# Mutating a nanobody on the strands of bacterial thymidylate synthase

## The starting design and how it sits

The target was thymidylate synthase from bacteria, and the chain used may be only one domain of it. The binder was a nanobody of 125 residues. Both are numbered sequentially along the chains shown, so the nanobody numbers do not follow an antibody scheme.

Target sequence: MTRRSIPDSAMLEADGEVLATHFAEEVVVLNLRDGVYYGLEDVGARIWHLLQQPISIVGLRDALVADYDVEPTRCERDVRVLVGELAAKGLIKVREDA

Starting nanobody: QVQLVESGGGSVQAGGSLRLSCAASGQTLDNYIIGWFRQAPGKEREGVAALVWSNGQTYYADSVKGRFTVSLDNAKNTVYLQMNSLKPEDTALYYCAAVDYRRREGSFNDPDSYWGQGTQVTVSA

Predicted structure:
Amino acid sequence: MTRRSIPDSAMLEADGEVLATHFAEEVVVLNLRDGVYYGLEDVGARIWHLLQQPISIVGLRDALVADYDVEPTRCERDVRVLVGELAAKGLIKVREDA
Amino acid sequence: QVQLVESGGGSVQAGGSLRLSCAASGQTLDNYIIGWFRQAPGKEREGVAALVWSNGQTYYADSVKGRFTVSLDNAKNTVYLQMNSLKPEDTALYYCAAVDYRRREGSFNDPDSYWGQGTQVTVSA
């Protein structure tokens, strides 16, 4: 059972077996194997887009701060919450040796 | 409350086709994902296809991609699974299921999901 705390240096990427469709500002992420889903809107959908390539929590924060004019510390906290939920549901891969 | 009723199962020879129906009633399904799952004897239930009601987006397991097509008839409140080029390994009890995906995460196995009773598909060699 992997830890839920994700180090700053860990590389994150959408799981290759996870299916998603992009439709306007909404994304539904679905793993058909176990029937787990996550609905994402707005910033969450942007985060999912960024996760299509390996990226760190700091990388996500910096991209979102650049895109959305948000306070960086709050942004990082909110990113960690969402990424943690996606990881716990098996929707992203976490590589700690990056 | 949502009620789901599957139909269209039956026996067919390998290479044949069947169309399953999942008729939904009880309320509008605009915020739902409709999934098709199957369970063969002695195996765990697996998802084979899904459709997001509001936008028509579809999902397929690799084992059925290119052979199965999910579609929606909004006027009849019915989701279809067209199964072509059937193989004996497609033999299973097929279920449709529905989950409300709006602003939340979850699973088709959660207590607030809806499931039909299932329809049997048997593919003989």

Every structure and every outcome below was computed, with the interface scored on predicted models; nothing was measured.

The nanobody lay across a group of target strands and the loops joining them. Much of this surface is greasy: Leu19, Phe23, Val28, Leu30 and Tyr37 of the target all offer nonpolar area. Acidic residues, Glu17 and Glu26, lie among them.

All three CDRs took part. In CDR1, the binder's Ile33 rested against target Val28 and Tyr37. In CDR2, Val52 met Val28, Asn55 met Phe23, Gln57 met Thr21, and Tyr59 spread over Leu19, Ala20, Thr21 and Leu30 while its side chain hydrogen-bonded to the backbone of Val28. In CDR3, Val99 and Tyr101 covered Tyr37, with Tyr101 also reaching Val28. The backbones of Asp100, Gly106 and Phe108 hydrogen-bonded to the target, the first two at Tyr37 and the third at Gly35. From the framework, Gly47 added a backbone pairing with Leu32. This design was the first reference.

## Tyr101Leu

The first candidate replaced the aromatic Tyr101, in CDR3, with leucine. It was superior by the score and became the reference. Tyr101 had lain against target Val28 and Tyr37; Leu101 kept Val28 and exchanged Tyr37 for Phe23. Around it, Asn31 gained contact with Phe23, and Asn55 formed a hydrogen bond with Thr21, although Ile33 lost Val28 and Tyr37. A plausible reason is that a purely nonpolar side chain suits the greasy patch made by Val28 and Phe23.

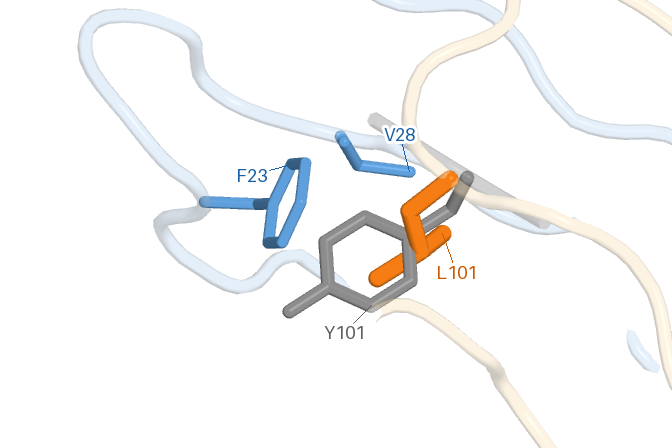
Close-up of Tyr101Leu, with the old side chain in gray, the new one in orange, and target residues Phe23 and Val28 in blue. Each close-up shows one of several predicted models, with close polar atoms joined by dashes; the description keeps to bonds found in a majority of the models.

## Arg102Ser

Next door in CDR3, Arg102 was shortened to serine. By the score the candidate was level with the reference, which stayed in place. Arg102 had rested against target Phe23, and Ser102 still did. Since a small polar residue served as well as a long charged one, the arginine's charge probably contributed little here.

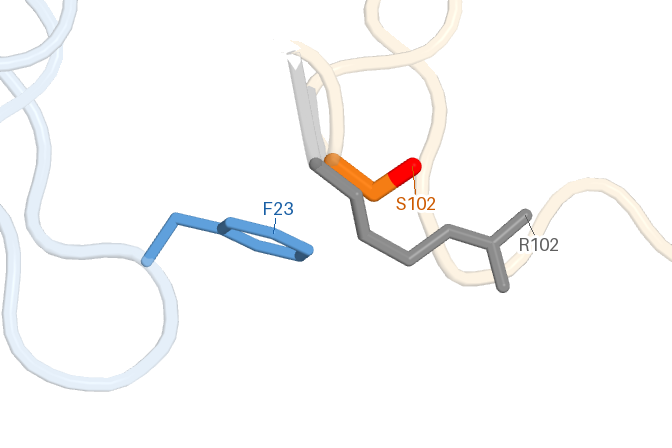
Close-up of Arg102Ser beside target Phe23.

## Arg102Val + Gly106Ser

This candidate carried two CDR3 mutations, valine at Arg102 and serine at Gly106. It was inferior by the score, so the reference was kept. In the reference, Arg102 touched target Phe23 and the backbone of Gly106 paired with that of Tyr37. The model of the double mutant was too uncertain for its contacts to be read, so they cannot explain the result, and the two mutations cannot be told apart.

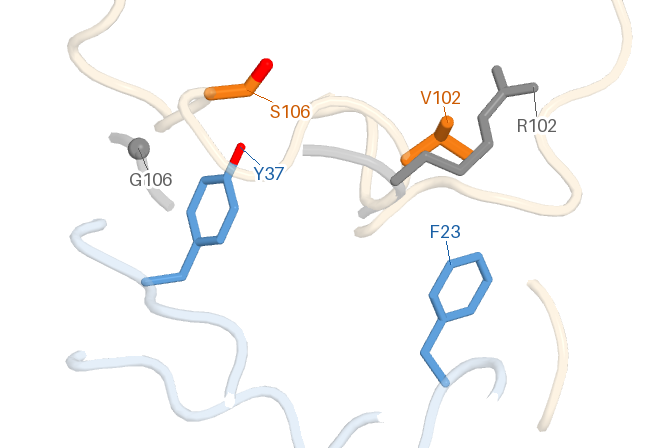
Close-up of Arg102Val and Gly106Ser, with the variant laid onto the earlier design's pose near target Phe23 and Tyr37.

## Val99Gly + Leu101Arg

Here Val99 was cut back to glycine while Leu101, also in CDR3, became arginine. The score showed no real difference, and the reference did not change. Gly99 kept only a faint contact with target Tyr37, where Val99 had sat firmly. Arg101 gave up Phe23 and Val28 but formed a salt bridge with Glu26. The new charge pairing may have made up for the lost nonpolar contact, though the pair was never separated.

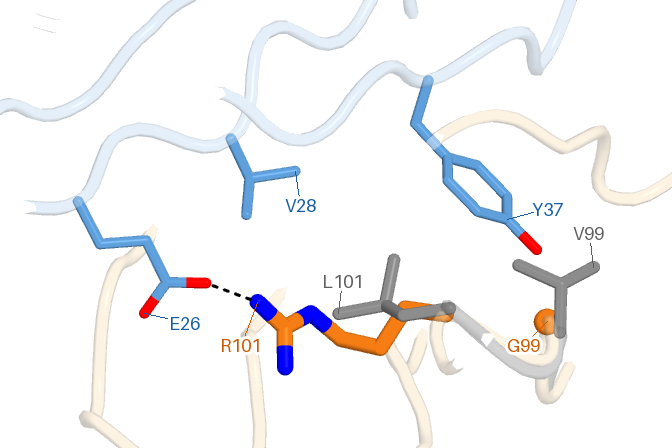
Close-up of Val99Gly and Leu101Arg, with the old binder laid onto the new pose and target Glu26, Val28 and Tyr37 drawn.

## Tyr59Ala

In CDR2, the large Tyr59 was reduced to alanine. This candidate was superior by the score and became the new reference, now carrying Leu101 and Ala59. In the previous reference, Tyr59 had touched target Leu19 and hydrogen-bonded through its side chain to the backbone of Ala20. Ala59 kept Leu19 and lost the hydrogen bond. Meanwhile Ile33 and Val52 both came into contact with Leu19, and the backbone of Asp62 hydrogen-bonded to Glu17. The smaller side chain may have left room for these nonpolar neighbors.

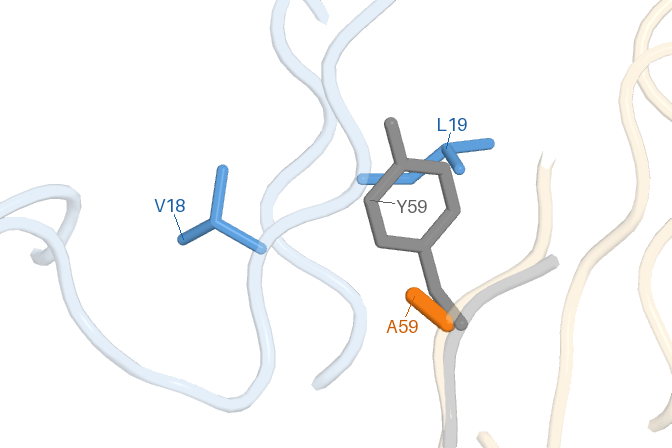
Close-up of Tyr59Ala, with the old binder laid onto the new pose and target Val18 and Leu19 drawn.

## Arg104Lys

Arg104, in CDR3, was exchanged for lysine, another positively charged residue. The candidate matched the reference by the score and was not carried forward. Arg104 had lain along target Glu26, formed salt bridges with Glu26 and Glu41, and paired its backbone with Gly39. Lys104 kept everything except the link to Glu41. Preserving the positive charge opposite Glu26 probably explains why so little changed.

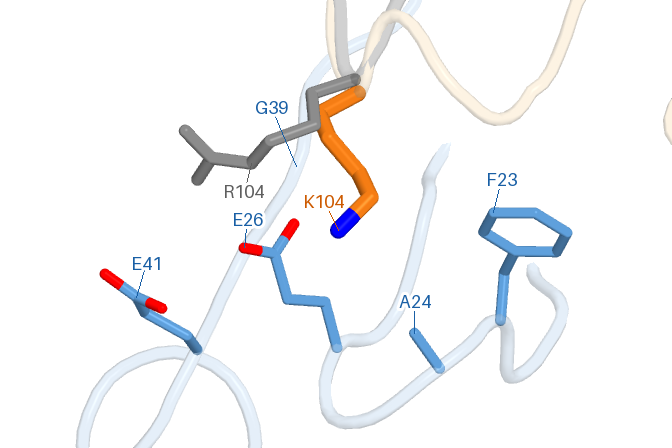
Close-up of Arg104Lys with target Phe23, Ala24, Glu26, Gly39 and Glu41.

## Asn31Tyr

In CDR1, the polar Asn31 was enlarged to tyrosine. There was no meaningful change by the score, and the reference stood. Asn31 had been in contact with target Phe23, and so was Tyr31, while Leu101 picked up Thr21. The ring might have been expected to favor an aromatic neighbor, but the prediction showed no benefit from it.

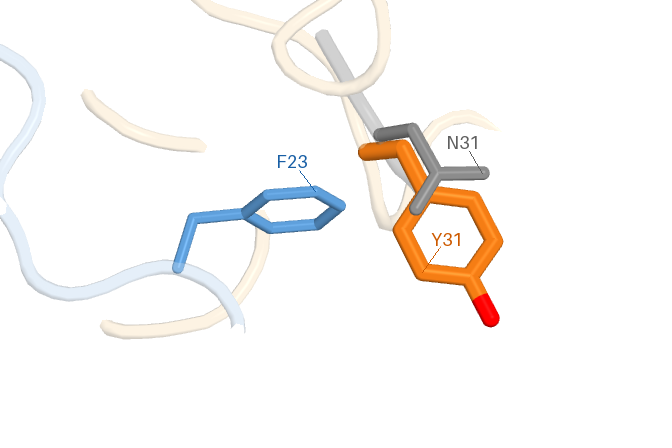
Close-up of Asn31Tyr beside target Phe23.

## Gln57Trp + Phe108Tyr

This candidate joined a CDR2 mutation, Gln57 to tryptophan, with a CDR3 mutation, Phe108 to tyrosine. It was far inferior by the score, and the reference remained. Trp57 actually touched more of the target than Gln57 had, covering Leu19, Ala20, Thr21 and Leu30 while keeping a hydrogen bond to the backbone of Ala20. Yet Ile33 and Val52 lost Leu19, and Tyr108 held Gly35 but not Leu30. The bulky indole may have crowded out its nonpolar neighbors; how much each mutation cost is unknown.

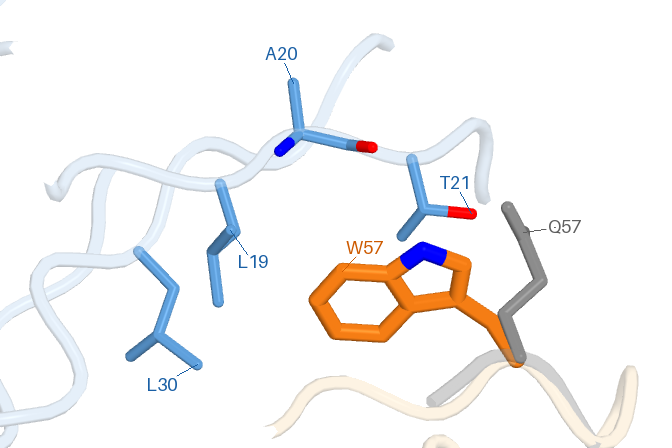
Close-up of Gln57Trp, with the old binder laid onto the new pose and target Leu19, Ala20, Thr21 and Leu30 drawn.

## Arg102Lys

Arg102 in CDR3 was changed again, this time to lysine. The result was a tie with the reference, which was retained. Lys102 rested against target Phe23 just as Arg102 had. Arginine, serine and lysine all gave similar predictions here, which suggests that the position is undemanding toward polar side chains.

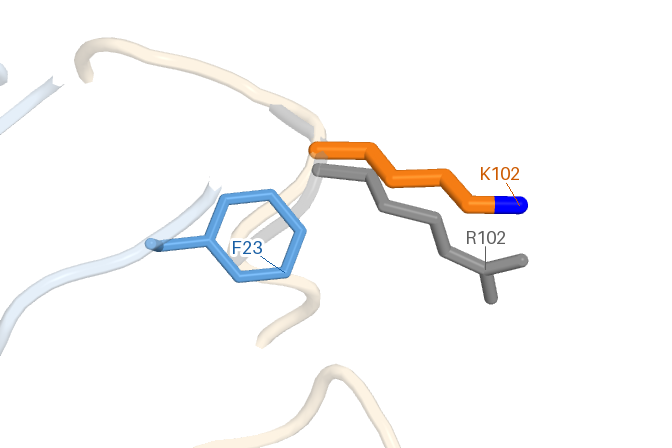
Close-up of Arg102Lys beside target Phe23.

## Gln57Lys

On its own, Gln57 in CDR2 was replaced by lysine. By the score the candidate was equivalent to the reference, so nothing was carried forward. Gln57 had hydrogen-bonded through its side chain to the backbone of target Ala20 and to Thr21, which it also touched. Lys57 kept only the Ala20 bond, while Ile33 gained Leu30. The longer side chain was still polar, which may be why it was tolerated.

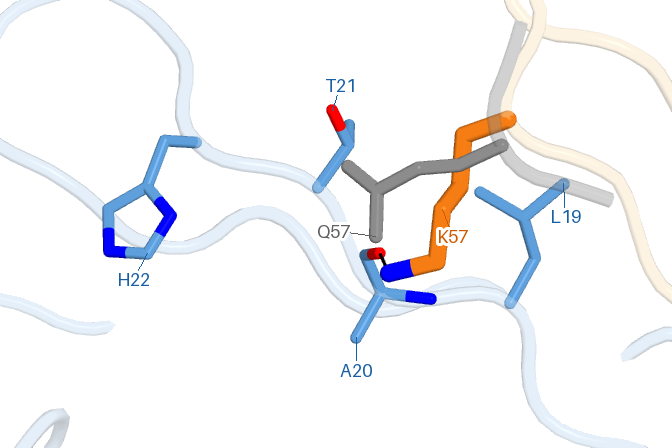
Close-up of Gln57Lys with target Leu19, Ala20, Thr21 and His22.

## Ile33His + Ala59Pro

Two loops were altered together: Ile33 in CDR1 became histidine, and Ala59 in CDR2 became proline. The candidate was far inferior by the score, and the reference stayed. Both original residues had been in contact with target Leu19. No reliable arrangement was predicted for the double mutant, so its contacts offer no explanation. Histidine is more polar than isoleucine and proline stiffens the backbone, so either could have done harm.

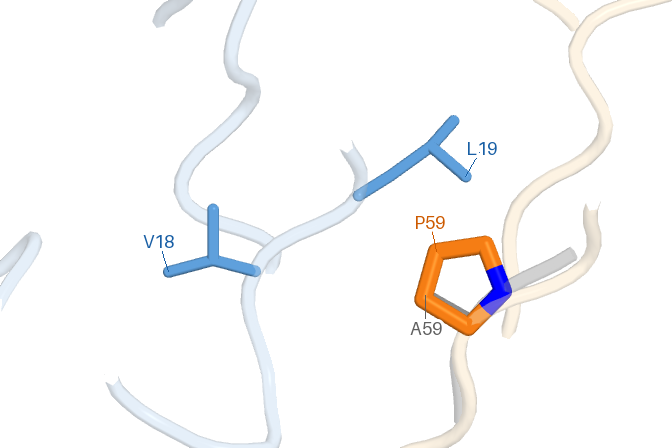
Close-up of Ala59Pro, with the variant laid onto the earlier design's pose near target Val18 and Leu19.

## Val52Leu + Phe108Ile

This pair swapped one nonpolar residue for another at two sites, Val52 in CDR2 and Phe108 in CDR3. It was inferior by the score, leaving the reference unchanged. Val52 had touched target Leu19 and Thr21; Leu52 kept only Thr21. Ile108 preserved the backbone bond and contact at Gly35 but lost Leu30. Hydrogen bonds from Asn55 and Gln57 also vanished. Keeping the side chains nonpolar was evidently not enough, and shape may matter too, though the two effects remain tangled.

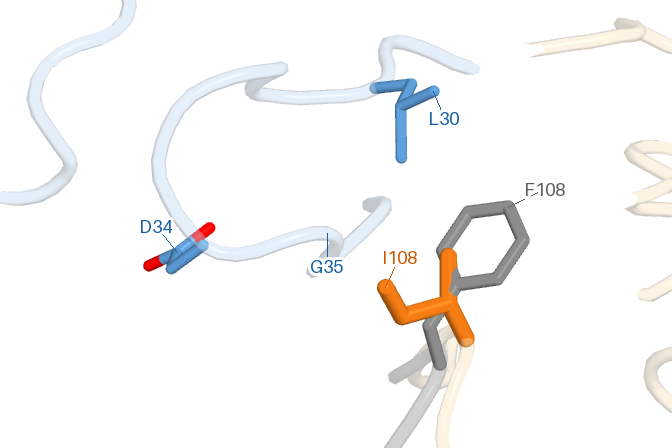
Close-up of Phe108Ile with target Leu30, Asp34 and Gly35.

## Ile33Gly + Arg104Phe

Ile33 in CDR1 lost its side chain to glycine, while Arg104 in CDR3 became phenylalanine. By the score this candidate was far inferior, and the reference held. Gly33 made no lasting contact with the target, where Ile33 had met Leu19. Phe104 reached target Glu26, Val28 and Gly39 and kept its backbone pairing with Gly39, but both salt bridges were gone. Losing the positive charge beside Glu26 is one likely cost, and losing the isoleucine is another.

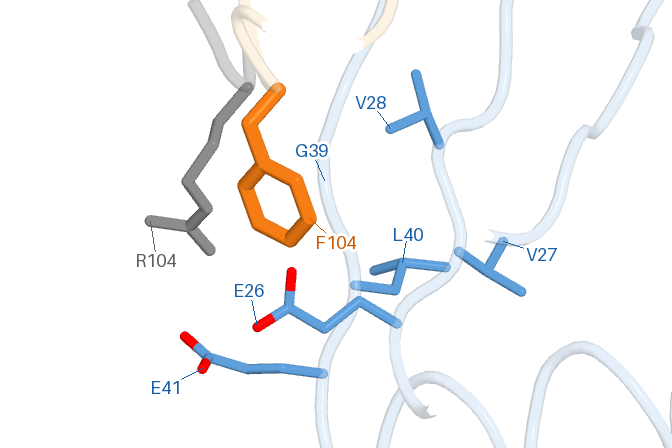
Close-up of Arg104Phe with target Glu26, Val27, Val28, Gly39, Leu40 and Glu41.

## Asn31Trp

Asn31 in CDR1 was enlarged once more, to tryptophan. The candidate scored on a par with the reference, which was kept. Like asparagine and tyrosine before it, Trp31 lay against target Phe23. Added aromatic surface again brought no predicted gain, and the contacts do not show why.

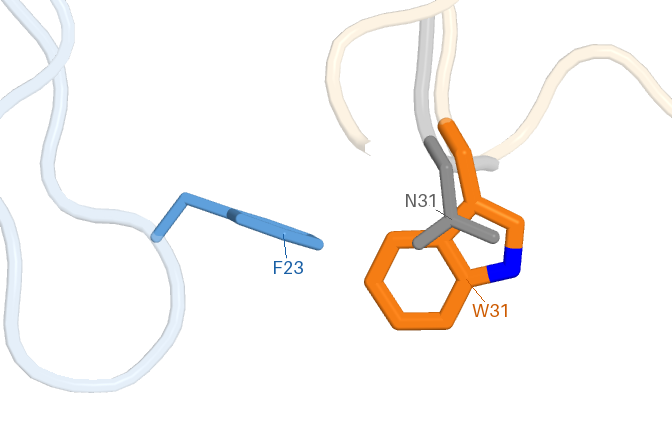
Close-up of Asn31Trp beside target Phe23.

## Ile33Met

With no other mutation present, Ile33 in CDR1 was changed to methionine. The candidate was inferior by the score, and the reference was untouched. Met33 left target Leu19 for Leu30 and Tyr37. Val52 also lost Leu19, Leu101 swapped Val28 for Tyr37, and the side chain of Lys65 gave up its hydrogen bond to the backbone of Gly16. Methionine is nonpolar but longer and more flexible, so it may fill this spot less neatly.

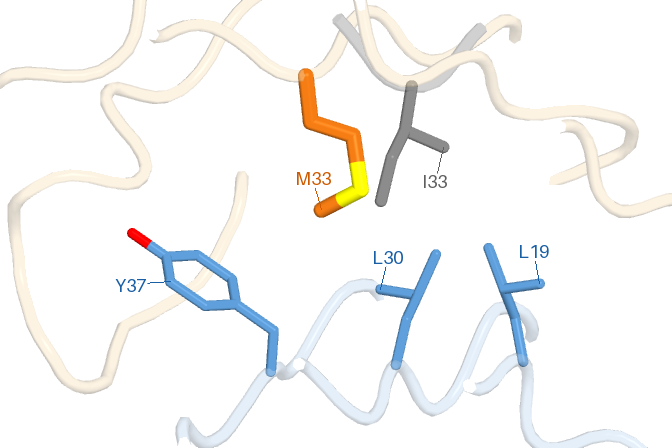
Close-up of Ile33Met with target Leu19, Leu30 and Tyr37.

## Val99Tyr

Val99 in CDR3 was replaced by the much larger tyrosine. This candidate, too, was inferior by the score, and the reference carried on. Tyr99 still lay against target Tyr37, as Val99 had. However, the neighboring Asp100 lost its backbone hydrogen bond to Tyr37, and Lys65 lost its bond to Gly16. The added bulk may have disturbed the adjoining backbone.

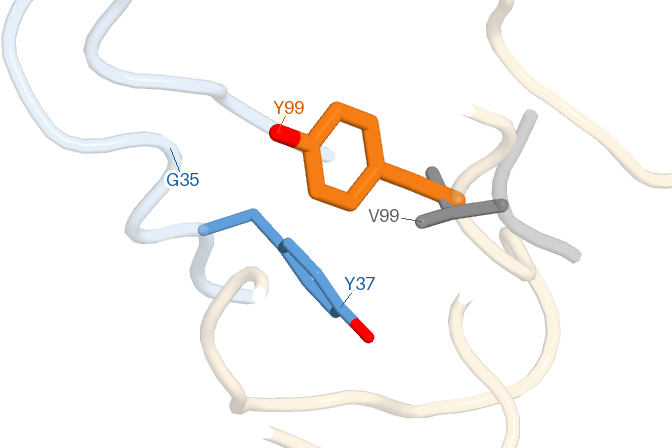
Close-up of Val99Tyr with target Gly35 and Tyr37.

## Gly106Phe

Gly106 in CDR3, which has no side chain, received a phenylalanine. The candidate was far inferior by the score, and the reference was retained. Phe106 kept the backbone pairing with target Tyr37 and even added side-chain contact with it, but Arg104 lost its backbone pairing with Gly39. A large ring was probably too big for this close stretch of backbone.

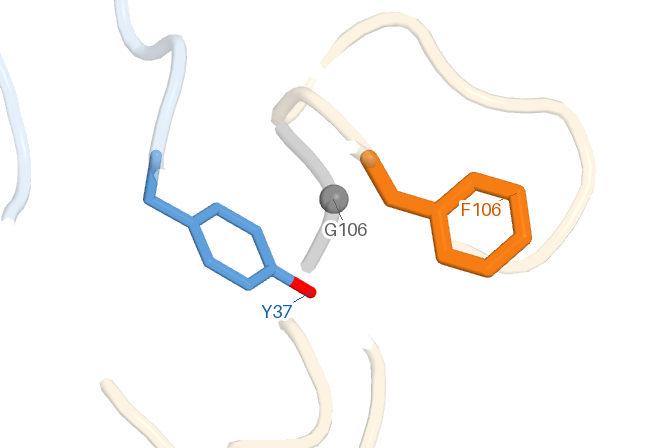
Close-up of Gly106Phe beside target Tyr37.

## Gln57Glu + Thr58Tyr

Two adjacent CDR2 residues changed together: Gln57 became glutamate and Thr58 became tyrosine. The candidate was superior by the score and became the reference. Glu57 kept its hydrogen bond and contact with target Thr21 but lost the bond to the backbone of Ala20. Tyr58, like Thr58, made only marginal contact with Leu19. These contacts do not account for the gain, and neither mutation can be given the credit.

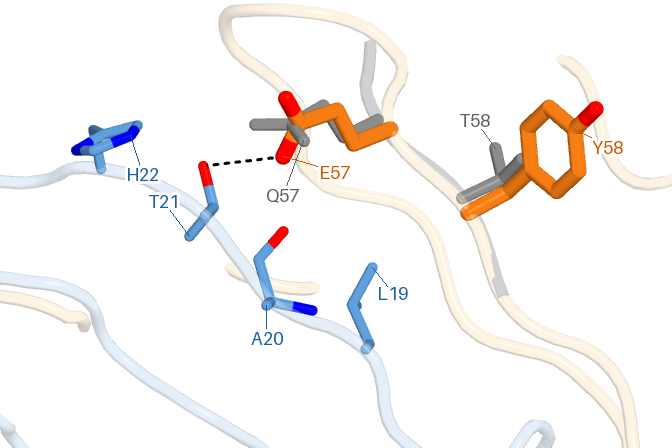
Close-up of Gln57Glu and Thr58Tyr with target Leu19, Ala20, Thr21 and His22.

## The final design

The best design overall was this last reference, carrying Tyr101Leu, Tyr59Ala, Gln57Glu and Thr58Tyr. It was far superior to the starting design by the score, although its interface was predicted with only moderate confidence.

Final nanobody: QVQLVESGGGSVQAGGSLRLSCAASGQTLDNYIIGWFRQAPGKEREGVAALVWSNGEYAYADSVKGRFTVSLDNAKNTVYLQMNSLKPEDTALYYCAAVDLRRREGSFNDPDSYWGQGTQVTVSA

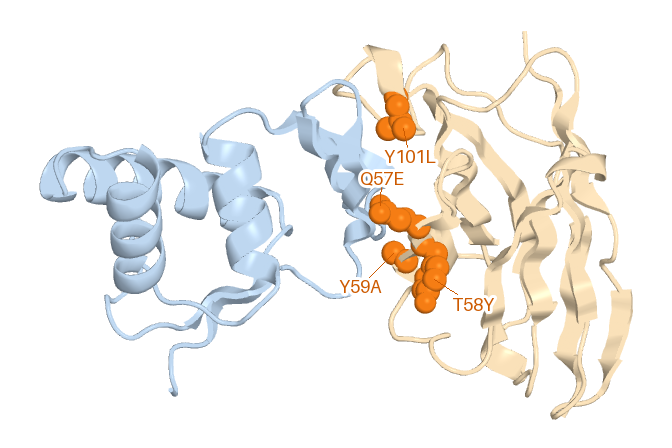
The whole final complex, with the target in pale blue, the binder in pale orange, and the side chains that differ from the start as orange spheres.

## What this target wants from a binder

The predictions favor a compact nonpolar core facing target Leu19, Phe23, Val28 and Leu30. Leucine at 101 was preferred to tyrosine. Arginine there held level through a salt bridge with Glu26, but only alongside Val99Gly. Isoleucine is the safest choice at 33: methionine alone was inferior, and the pairs containing histidine or glycine were far inferior. At 59, small alanine was favored over tyrosine, while proline was tried only in a poor pair.

Val52 and Phe108 are best left alone, with some doubt, because their replacements were tested only in combination. Valine at 99 is preferable to tyrosine. Gly106 should stay glycine: phenylalanine was far inferior by itself, and serine appeared only in an inferior pair.

Near the target's acids, position 104 calls for a positive charge. Lysine matched arginine, whereas phenylalanine came with a large loss that Ile33Gly may have shared. Position 57, beside Thr21, accepts polar side chains. Glutamine and lysine were equivalent, glutamate belonged to a superior pair, and tryptophan to a far inferior one.

Positions 31 and 102 offer freedom rather than leverage. Asparagine, tyrosine and tryptophan were interchangeable at 31, as were arginine, serine and lysine at 102; valine at 102 was never tested alone.

The main thing to avoid is bulk added for its own sake. Trp57, Tyr99 and Phe106 all kept or gained contact with the target, yet their candidates were inferior. On this surface, the predictions favor side chains that fit together over those that simply touch more.